Antibody changes against a DUF6968 family protein

The target is a DUF6968 family protein from Xanthomonadaceae, or possibly one domain of it. The site spans several strands and the acidic loop joining two of them. The binder is an antibody Fv.

Target sequence: MNENQEHVLKRTLKAGSTIVIVTINKPSEDGGDFRCQYTIDDGESRRVSYAMGMDSVQAMQLAMKKIGVDLISLGKKIGNPINWLEDDSEGSGF

Starting design: VH: QVQLVQSGAEVKKPGASVKVSCKASGYTFTDHLIHWVRQAPGQGLEWMGWINPNSGRTNYAQKFQGRVTMTRDTSISTAYMELSRLRSDDTAVYYCARNSFRIGGEYYYIFDYWGQGTLVTVSS VL: DIQMTQSPSSLSASVGDRVTITCRASQSVLDYLNWYQQKPGKAPKLLIYAANKLQSGVPSRFSGSGSGTDFTLTISSLQPEDFATYYCQQELTYPWTFGQGTKVEIK

Structure prediction before any mutation:
């Protein structure tokens, strides 16, 4: 397993004028389960977290759900909702 | 062309306060965080905190919480760090440093440009 | 707080030597690890970011490696301008912390 910050998926989002970047790492084996690490970065701080799943697909699915929740909290902190594609009707897509 | 120019050296007594300025030029001041890092004589580097010049938001290392205030004046592209209730172990060179924000579409929190440093001496 | 410990604290070397400096974090910092060079009376200068990425304008004799808790800065062939103090710094979590420094001196 490679512990490097090798991102397999990336999405650039906006909260007003703030650029928010989400990266998702390749799920890796962790004690018989899979760990999917992700980062959310807004230029002031970086959140690094993960989800665990029974296989790599479940780990990634759960990571994306956690990212969605984390982005809602971040939008409240910033004072603007987090949007993809500059259209707030689409939300973050997580 | 990016330049951070700090105010001059200061001598203070214990219990006083000091306010160091950092004037930025050669870039859009509000696009980058400004960090403050200090270095006691013969010692290593110690991160104190940052200010976001766009919003005025700050984040201070817990060690300095309650004693440090970071501000800015965007009209003159200048950041300030004020440290109160000075002690002799606050004697240090105080640096401002610019945080580079995005490289290749990712955030990296690197200090790509630094001020020249401001020596603050605290003695009786 | 994440403690950063460098080894050695100082070393003496000759021009042309290969120099290796290590940095250990008290817990994983992933690859969020930077290296700075500082000469006497000067502000630090960024050399390496993200453990192994060379900053623009930095000579290729500098390289970084490692991840997690153990990191290495290598100077493949030491030059006269490389005599300085080197610091590692983690940027995973606040407060951002530096190693205590490694002084590289002329032998």

Numbering runs sequentially along each chain. Residues marked heavy or light belong to the antibody, and all others to the target. The starting design meets the loop from D41 to S45, the neighboring R46, and strand residues including I19 and I21.

Every structure and every verdict on binding here comes from computation, not measurement. Each variant is built on and compared with the template, the best design so far.

1. What is the predicted effect of heavy S55->I/Y107->K/Y108->I on binding? Strongly negative, and no reliable pose emerges. In the template, heavy S55 and heavy Y108 only graze the target, whereas heavy Y107, in CDR-H3, lies across I19, I21 and D41 to G43. Replacing that ring with a charged lysine beside two isoleucines is the likeliest cause, though the changes are not tested separately.

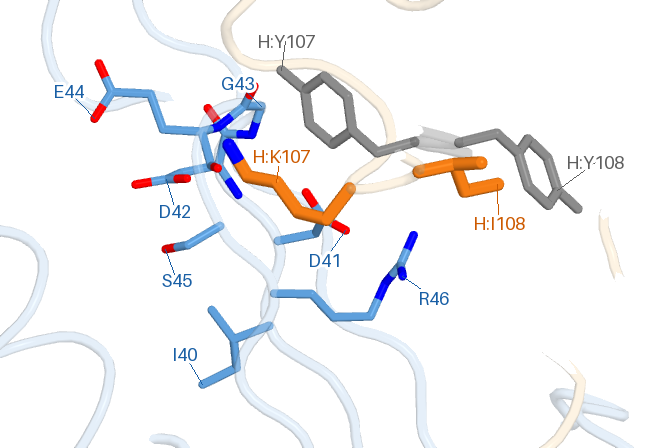
Heavy Y107->K/Y108->I laid onto the earlier pose near D41 to R46, with old side chains gray, new ones orange and target residues blue. Dashes in these pictures mark polar contacts in a single prediction; the discussion ignores those that don't recur across predictions.

2. Does heavy F101->V/Y107->M retain less predicted affinity than the template? No, it holds more, and becomes the template. Methionine gives up the tyrosine's hydrogen bond to the I19 backbone but still rests against I21, D41 and G43, and keeps the backbone bond to R46. A flexible, nonpolar chain may suit this partly hydrophobic surface. Heavy 101 makes no lasting contact before or after, but could help by reshaping CDR-H3.

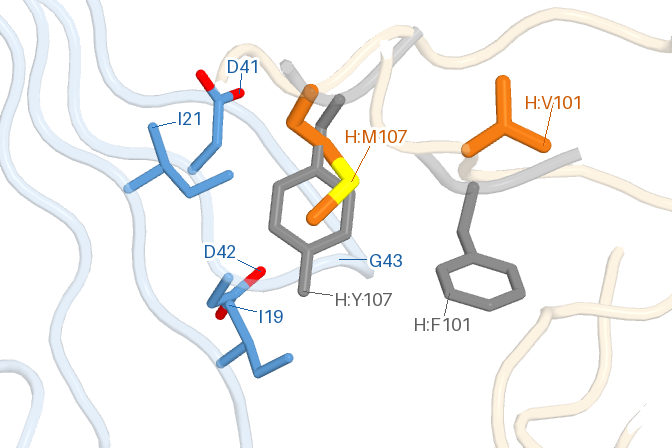
Heavy Y107->M/F101->V with I19, I21 and D41 to G43.

3. What is the call on heavy S55->K/E106->V: keep, cut or indifferent? Cut; predicted binding worsens sharply. Heavy E106 forms a salt bridge with K10 and a hydrogen bond with H7. Valine can do neither, and only brushes I21 and D41 in a shifted pose. Heavy K55 finds no steady partner. The lost glutamate plausibly helps hold the antibody in register.

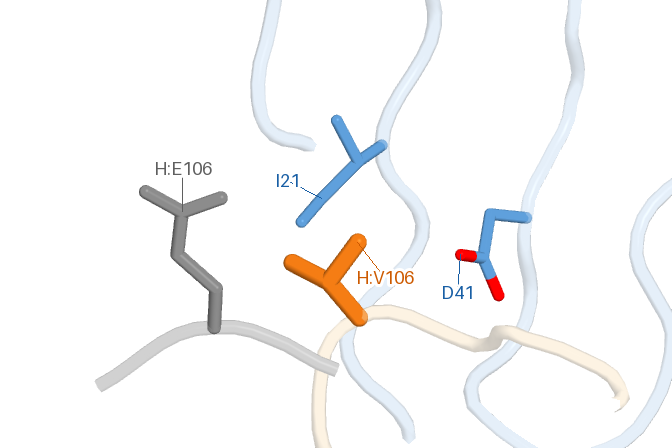
Heavy E106->V near I21 and D41, with the old binder laid onto the new pose.

4. Is heavy E106->R/Y109->T a gain-of-affinity change? No, predicted affinity falls steeply, and the pose is uncertain. Arginine puts a positive charge where the template pairs with K10. Threonine is probably too short to replace heavy Y109, which lies along the acidic loop and hydrogen-bonds to D41 and the backbone of G43 and S45. Either loss could be responsible.

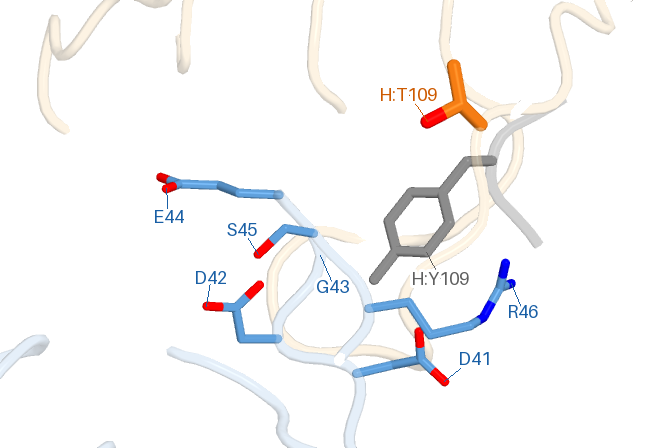
Heavy Y109->T laid onto the earlier pose beside D41 to R46.

5. How does light L30->E/L92->F/W96->F affect modelled binding? Very negatively, leaving no dependable pose. In the template, light L30 touches E3, light L92 skims V48, and light W96 has no steady target contact. These modest contacts do not explain so large a drop.

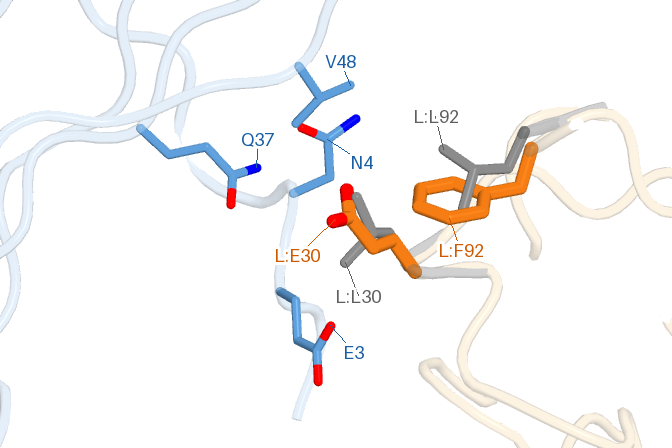
Light L30->E/L92->F laid onto the earlier pose near E3, N4, Q37 and V48.

6. Is heavy W50->A/heavy Y109->F/light Y94->R predicted to retain less affinity than the template? Yes, much less. Alanine loses the tryptophan's contact with E44. Phenylalanine still lies along the loop but, lacking a hydroxyl, loses the hydrogen bonds of heavy Y109. Light R94 hardly reaches E44 or S45, where tyrosine made a backbone hydrogen bond and a close contact. Together, the changes appear to loosen the hold on this loop.

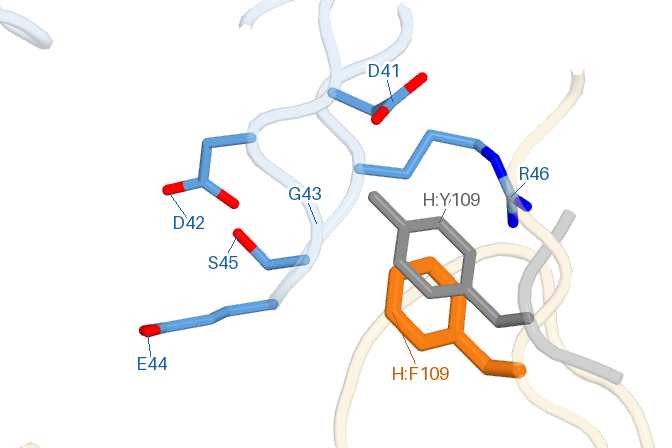
Heavy Y109->F beside D41 to R46.

7. Keep, cut or indifferent on heavy N99->L/light L92->F/light Y94->F? Keep; predicted binding improves, and this is the new template. Light F92, in CDR-L3, settles against R46 and V48 and makes a backbone hydrogen bond to R46, where leucine only skimmed V48. Light F94 stays against S45 without its former bond to the E44 backbone, and heavy L99 just reaches G43. The broader contact at light 92 is a plausible source of the gain. That same change appears in variant 5, so its company seems to matter.

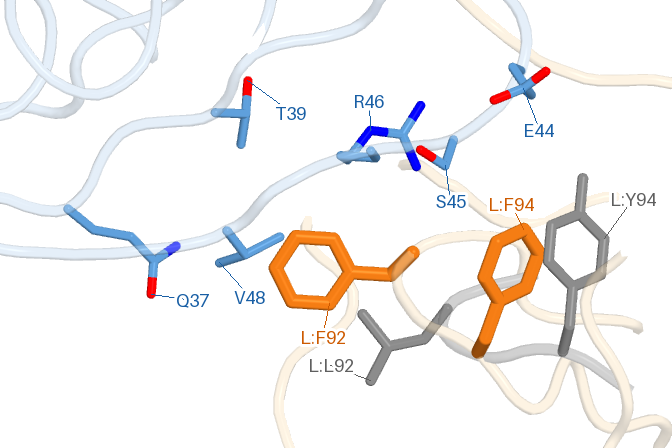
Light L92->F/Y94->F with E44 to R46 and V48.

8. Does light L30->E/Y32->K bring a gain in affinity? Yes, predicted affinity improves, and the variant becomes the template. In CDR-L1, light E30 trades leucine's contact with Q5 for a hydrogen bond to H7, which light Y32 previously supplied. Light K32 stays against R46 despite their like charges. The glutamate's bond may offset that repulsion, but neither change is isolated. With light E30 and light F92 both accepted, suspicion in variant 5 falls on light W96->F, although the background differs.

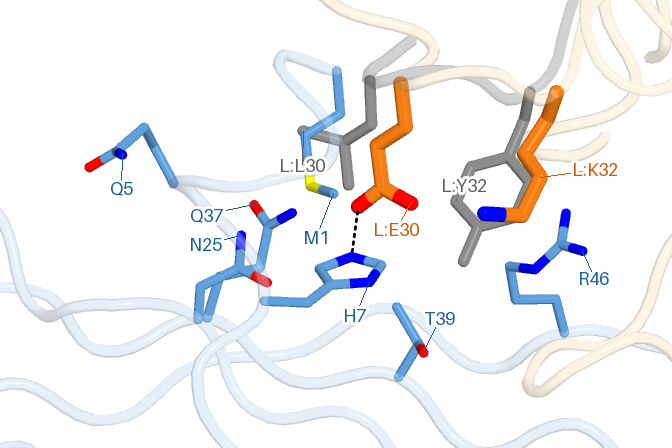
Light L30->E/Y32->K near Q5, H7 and R46.

9. What does heavy R57->D/M107->I do to predicted binding? The effect is negative. Heavy R57, in CDR-H2, forms a salt bridge with E44 while sitting close to K77. Aspartate removes the like-charge pairing with K77 but also the bridge, which seems a poor trade. The shorter, branched isoleucine keeps I21 and D41 and touches G43, but loses methionine's contacts with I19 and D42.

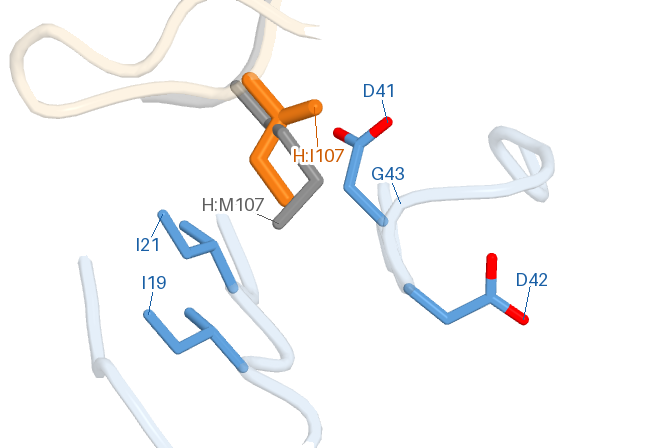
Heavy M107->I with I19, I21 and D41 to G43.

10. Does heavy R57->E/M107->E/Y109->R hold less modelled affinity than the template? Yes, far less, and it cannot be placed with confidence. In the template's pose, the glutamates would face E44 and D41, while the arginine would approach R46. Charge repulsion, added to the loss of the heavy R57 salt bridge and the heavy Y109 ring, is a reasonable explanation.

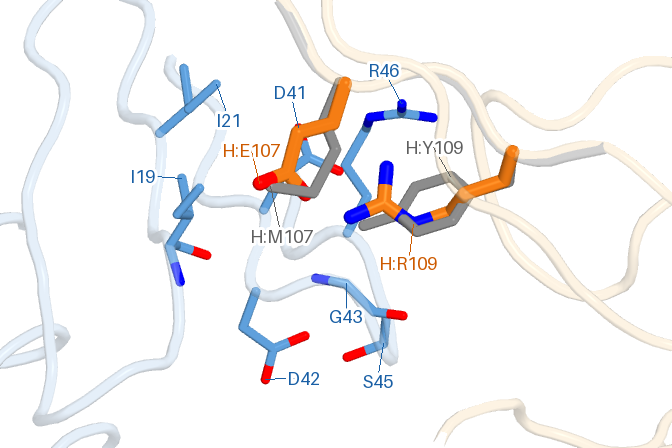
Heavy Y109->R/M107->E laid onto the earlier pose near I19, I21, D41 and R46.

11. Should heavy L33->H/light K32->E be kept, cut or treated as indifferent? Cut; predicted binding is much worse, with no trustworthy pose. Glutamate looks a natural partner for R46, but light E30 and light E91 are already nearby, so it may overcrowd the area with negative charge. Histidine could instead be disturbing the fit that heavy L33, in CDR-H1, makes against E44.

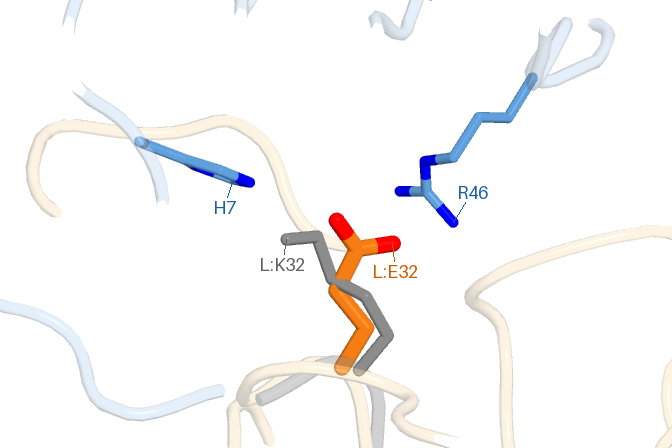
Light K32->E laid onto the earlier pose near H7 and R46.

12. Is heavy I103->F/heavy Y109->T/light F92->S expected to gain affinity? No, it loses a great deal, and the pose is unresolved. Heavy I103 rests on I19, where a ring may be too bulky. The other changes replace the aromatics flanking R46 with small polar side chains, probably removing much of the contact surface.

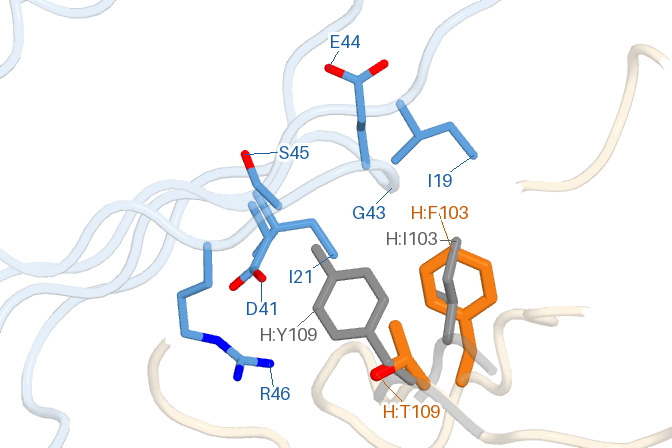
Heavy I103->F/Y109->T laid onto the earlier pose near I19, I21, D41 and R46.

13. What is the computed effect of heavy L33->V/light E30->D on binding? About neutral, so the template stays. Valine still touches E44, and aspartate still hydrogen-bonds to H7, though it lies less closely against it. Both positions seem to tolerate a shorter side chain of the same chemistry.

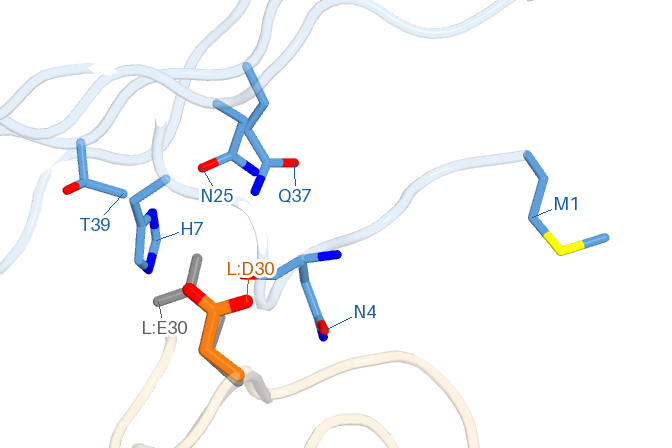
Light E30->D near M1, N4 and H7.

14. Does heavy I103->V/Y109->L leave less predicted affinity than the template? Yes, far less. Valine contacts I21 in place of I19. Leucine only grazes G43 and R46 and makes none of the tyrosine's hydrogen bonds. Hydrophobic bulk alone appears inadequate at heavy 109, although the valine may share the blame.

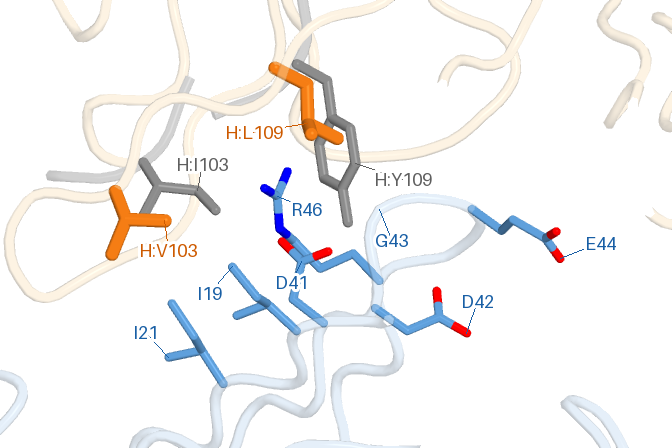
Heavy Y109->L/I103->V with I19, I21, D41, G43 and R46.

15. And the call on heavy W50->K/G105->Y/M107->N? Cut; modelled binding drops sharply. Lysine scarcely reaches E44, and the heavy R57 salt bridge also disappears. Heavy Y105 gains contact and a backbone hydrogen bond with K10. Asparagine bonds to D41 but abandons I19 and I21. The new polar contacts apparently fail to repay the lost nonpolar ones and the bridge.

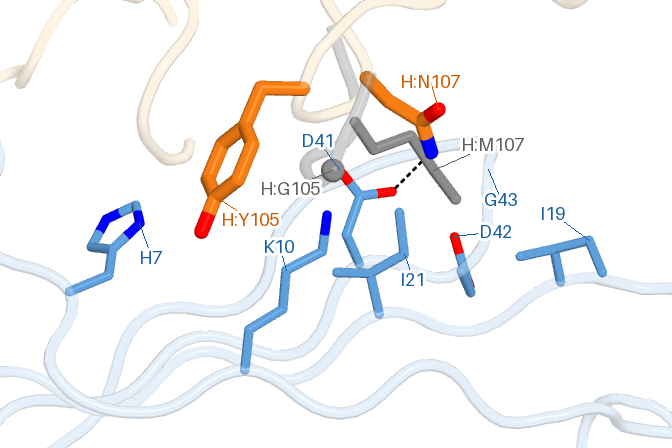
Heavy M107->N/G105->Y with K10, I19, I21 and D41.

16. Is heavy V101->G/light F94->L a gain-of-affinity change? No, it greatly reduces predicted affinity. Light L94 still touches S45, but glycine loses the contact that heavy V101 makes with G43 in this template. Heavy I103 also leaves I19, and heavy E106 loses its bond to H7. This suggests that glycine lets CDR-H3 slacken or rearrange.

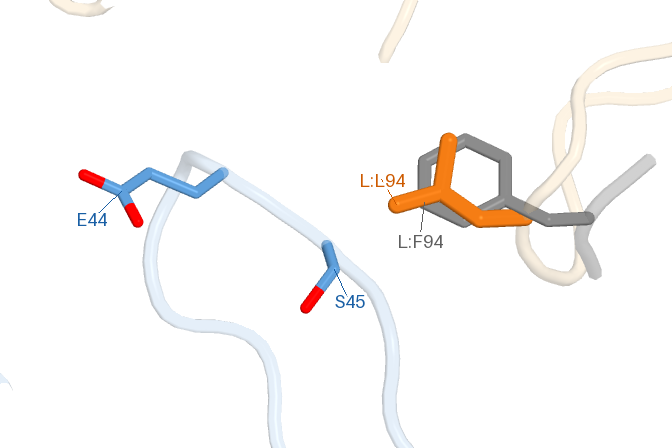
Light F94->L beside E44 and S45.

17. What effect is predicted for heavy N52->R/heavy M107->Y/light F94->L? A strongly negative one. Heavy R52 turns a hydrogen bond with E44 into a salt bridge, but heavy R57 loses its own bridge and heavy W50 its contact, as though they compete for room. Tyrosine at heavy 107 restores the bond to the I19 backbone, while light L94 slips away from S45. No change can be singled out.

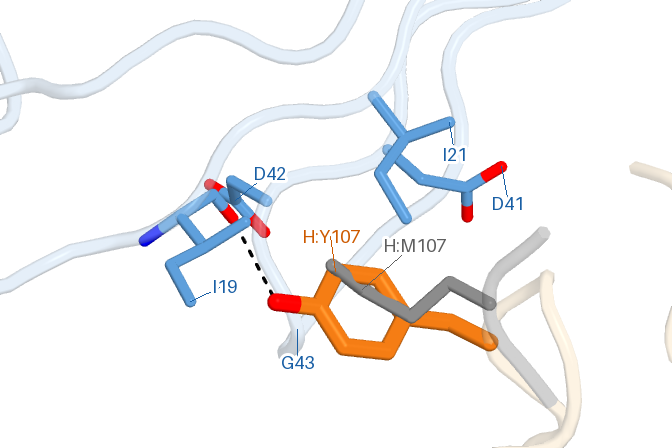
Heavy M107->Y with I19, I21 and D41 to G43.

The best design is variant 8, with a confidently modelled interface and far better predicted binding than the start. It carries heavy N99->L/F101->V/Y107->M and light L30->E/Y32->K/L92->F/Y94->F.

Final design: VH: QVQLVQSGAEVKKPGASVKVSCKASGYTFTDHLIHWVRQAPGQGLEWMGWINPNSGRTNYAQKFQGRVTMTRDTSISTAYMELSRLRSDDTAVYYCARLSVRIGGEMYYIFDYWGQGTLVTVSS VL: DIQMTQSPSSLSASVGDRVTITCRASQSVEDKLNWYQQKPGKAPKLLIYAANKLQSGVPSRFSGSGSGTDFTLTISSLQPEDFATYYCQQEFTFPWTFGQGTKVEIK

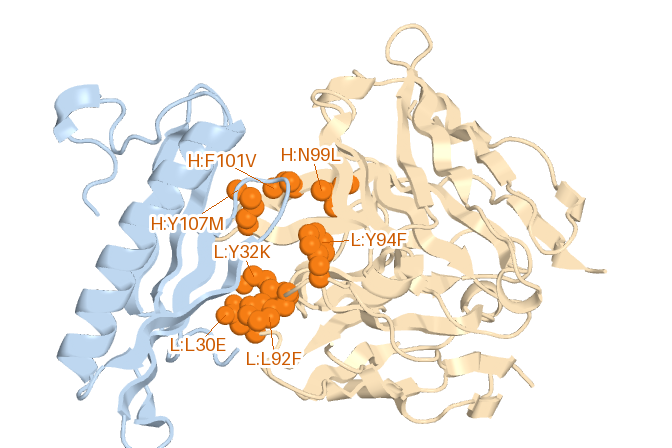
The final complex, with the target pale blue, the binder pale orange and side chains that differ from the start as orange spheres.

What does this target want from a binder? The predictions favor a close hold on the stretch from D41 to R46, though changes always come in groups, so each preference is an inference. Tyrosine at heavy 109 supplies both a ring and hydrogen bonding, and every variant replacing it fares far worse. E44 is best surrounded by a small aliphatic residue at heavy 33, tryptophan at heavy 50, asparagine at heavy 52 and arginine at heavy 57. Heavy V101 sits against G43.

On the strands, the predictions favor nonpolar heavy I103 and heavy M107 over I19 and I21, and glutamate at heavy 106 for K10 and H7. The light chain does best with an acid at light 30 for H7, light K32 and light E91 beside R46, and phenylalanines at light 92 and light 94 for R46, V48 and S45.

They disfavor charged or small polar side chains at heavy 107, acids at heavy 57, glycine at heavy 101, and giving up the rings around the acidic loop. Adding an opposite charge near E44 or R46 is not enough to raise predicted affinity when the surrounding fit is lost.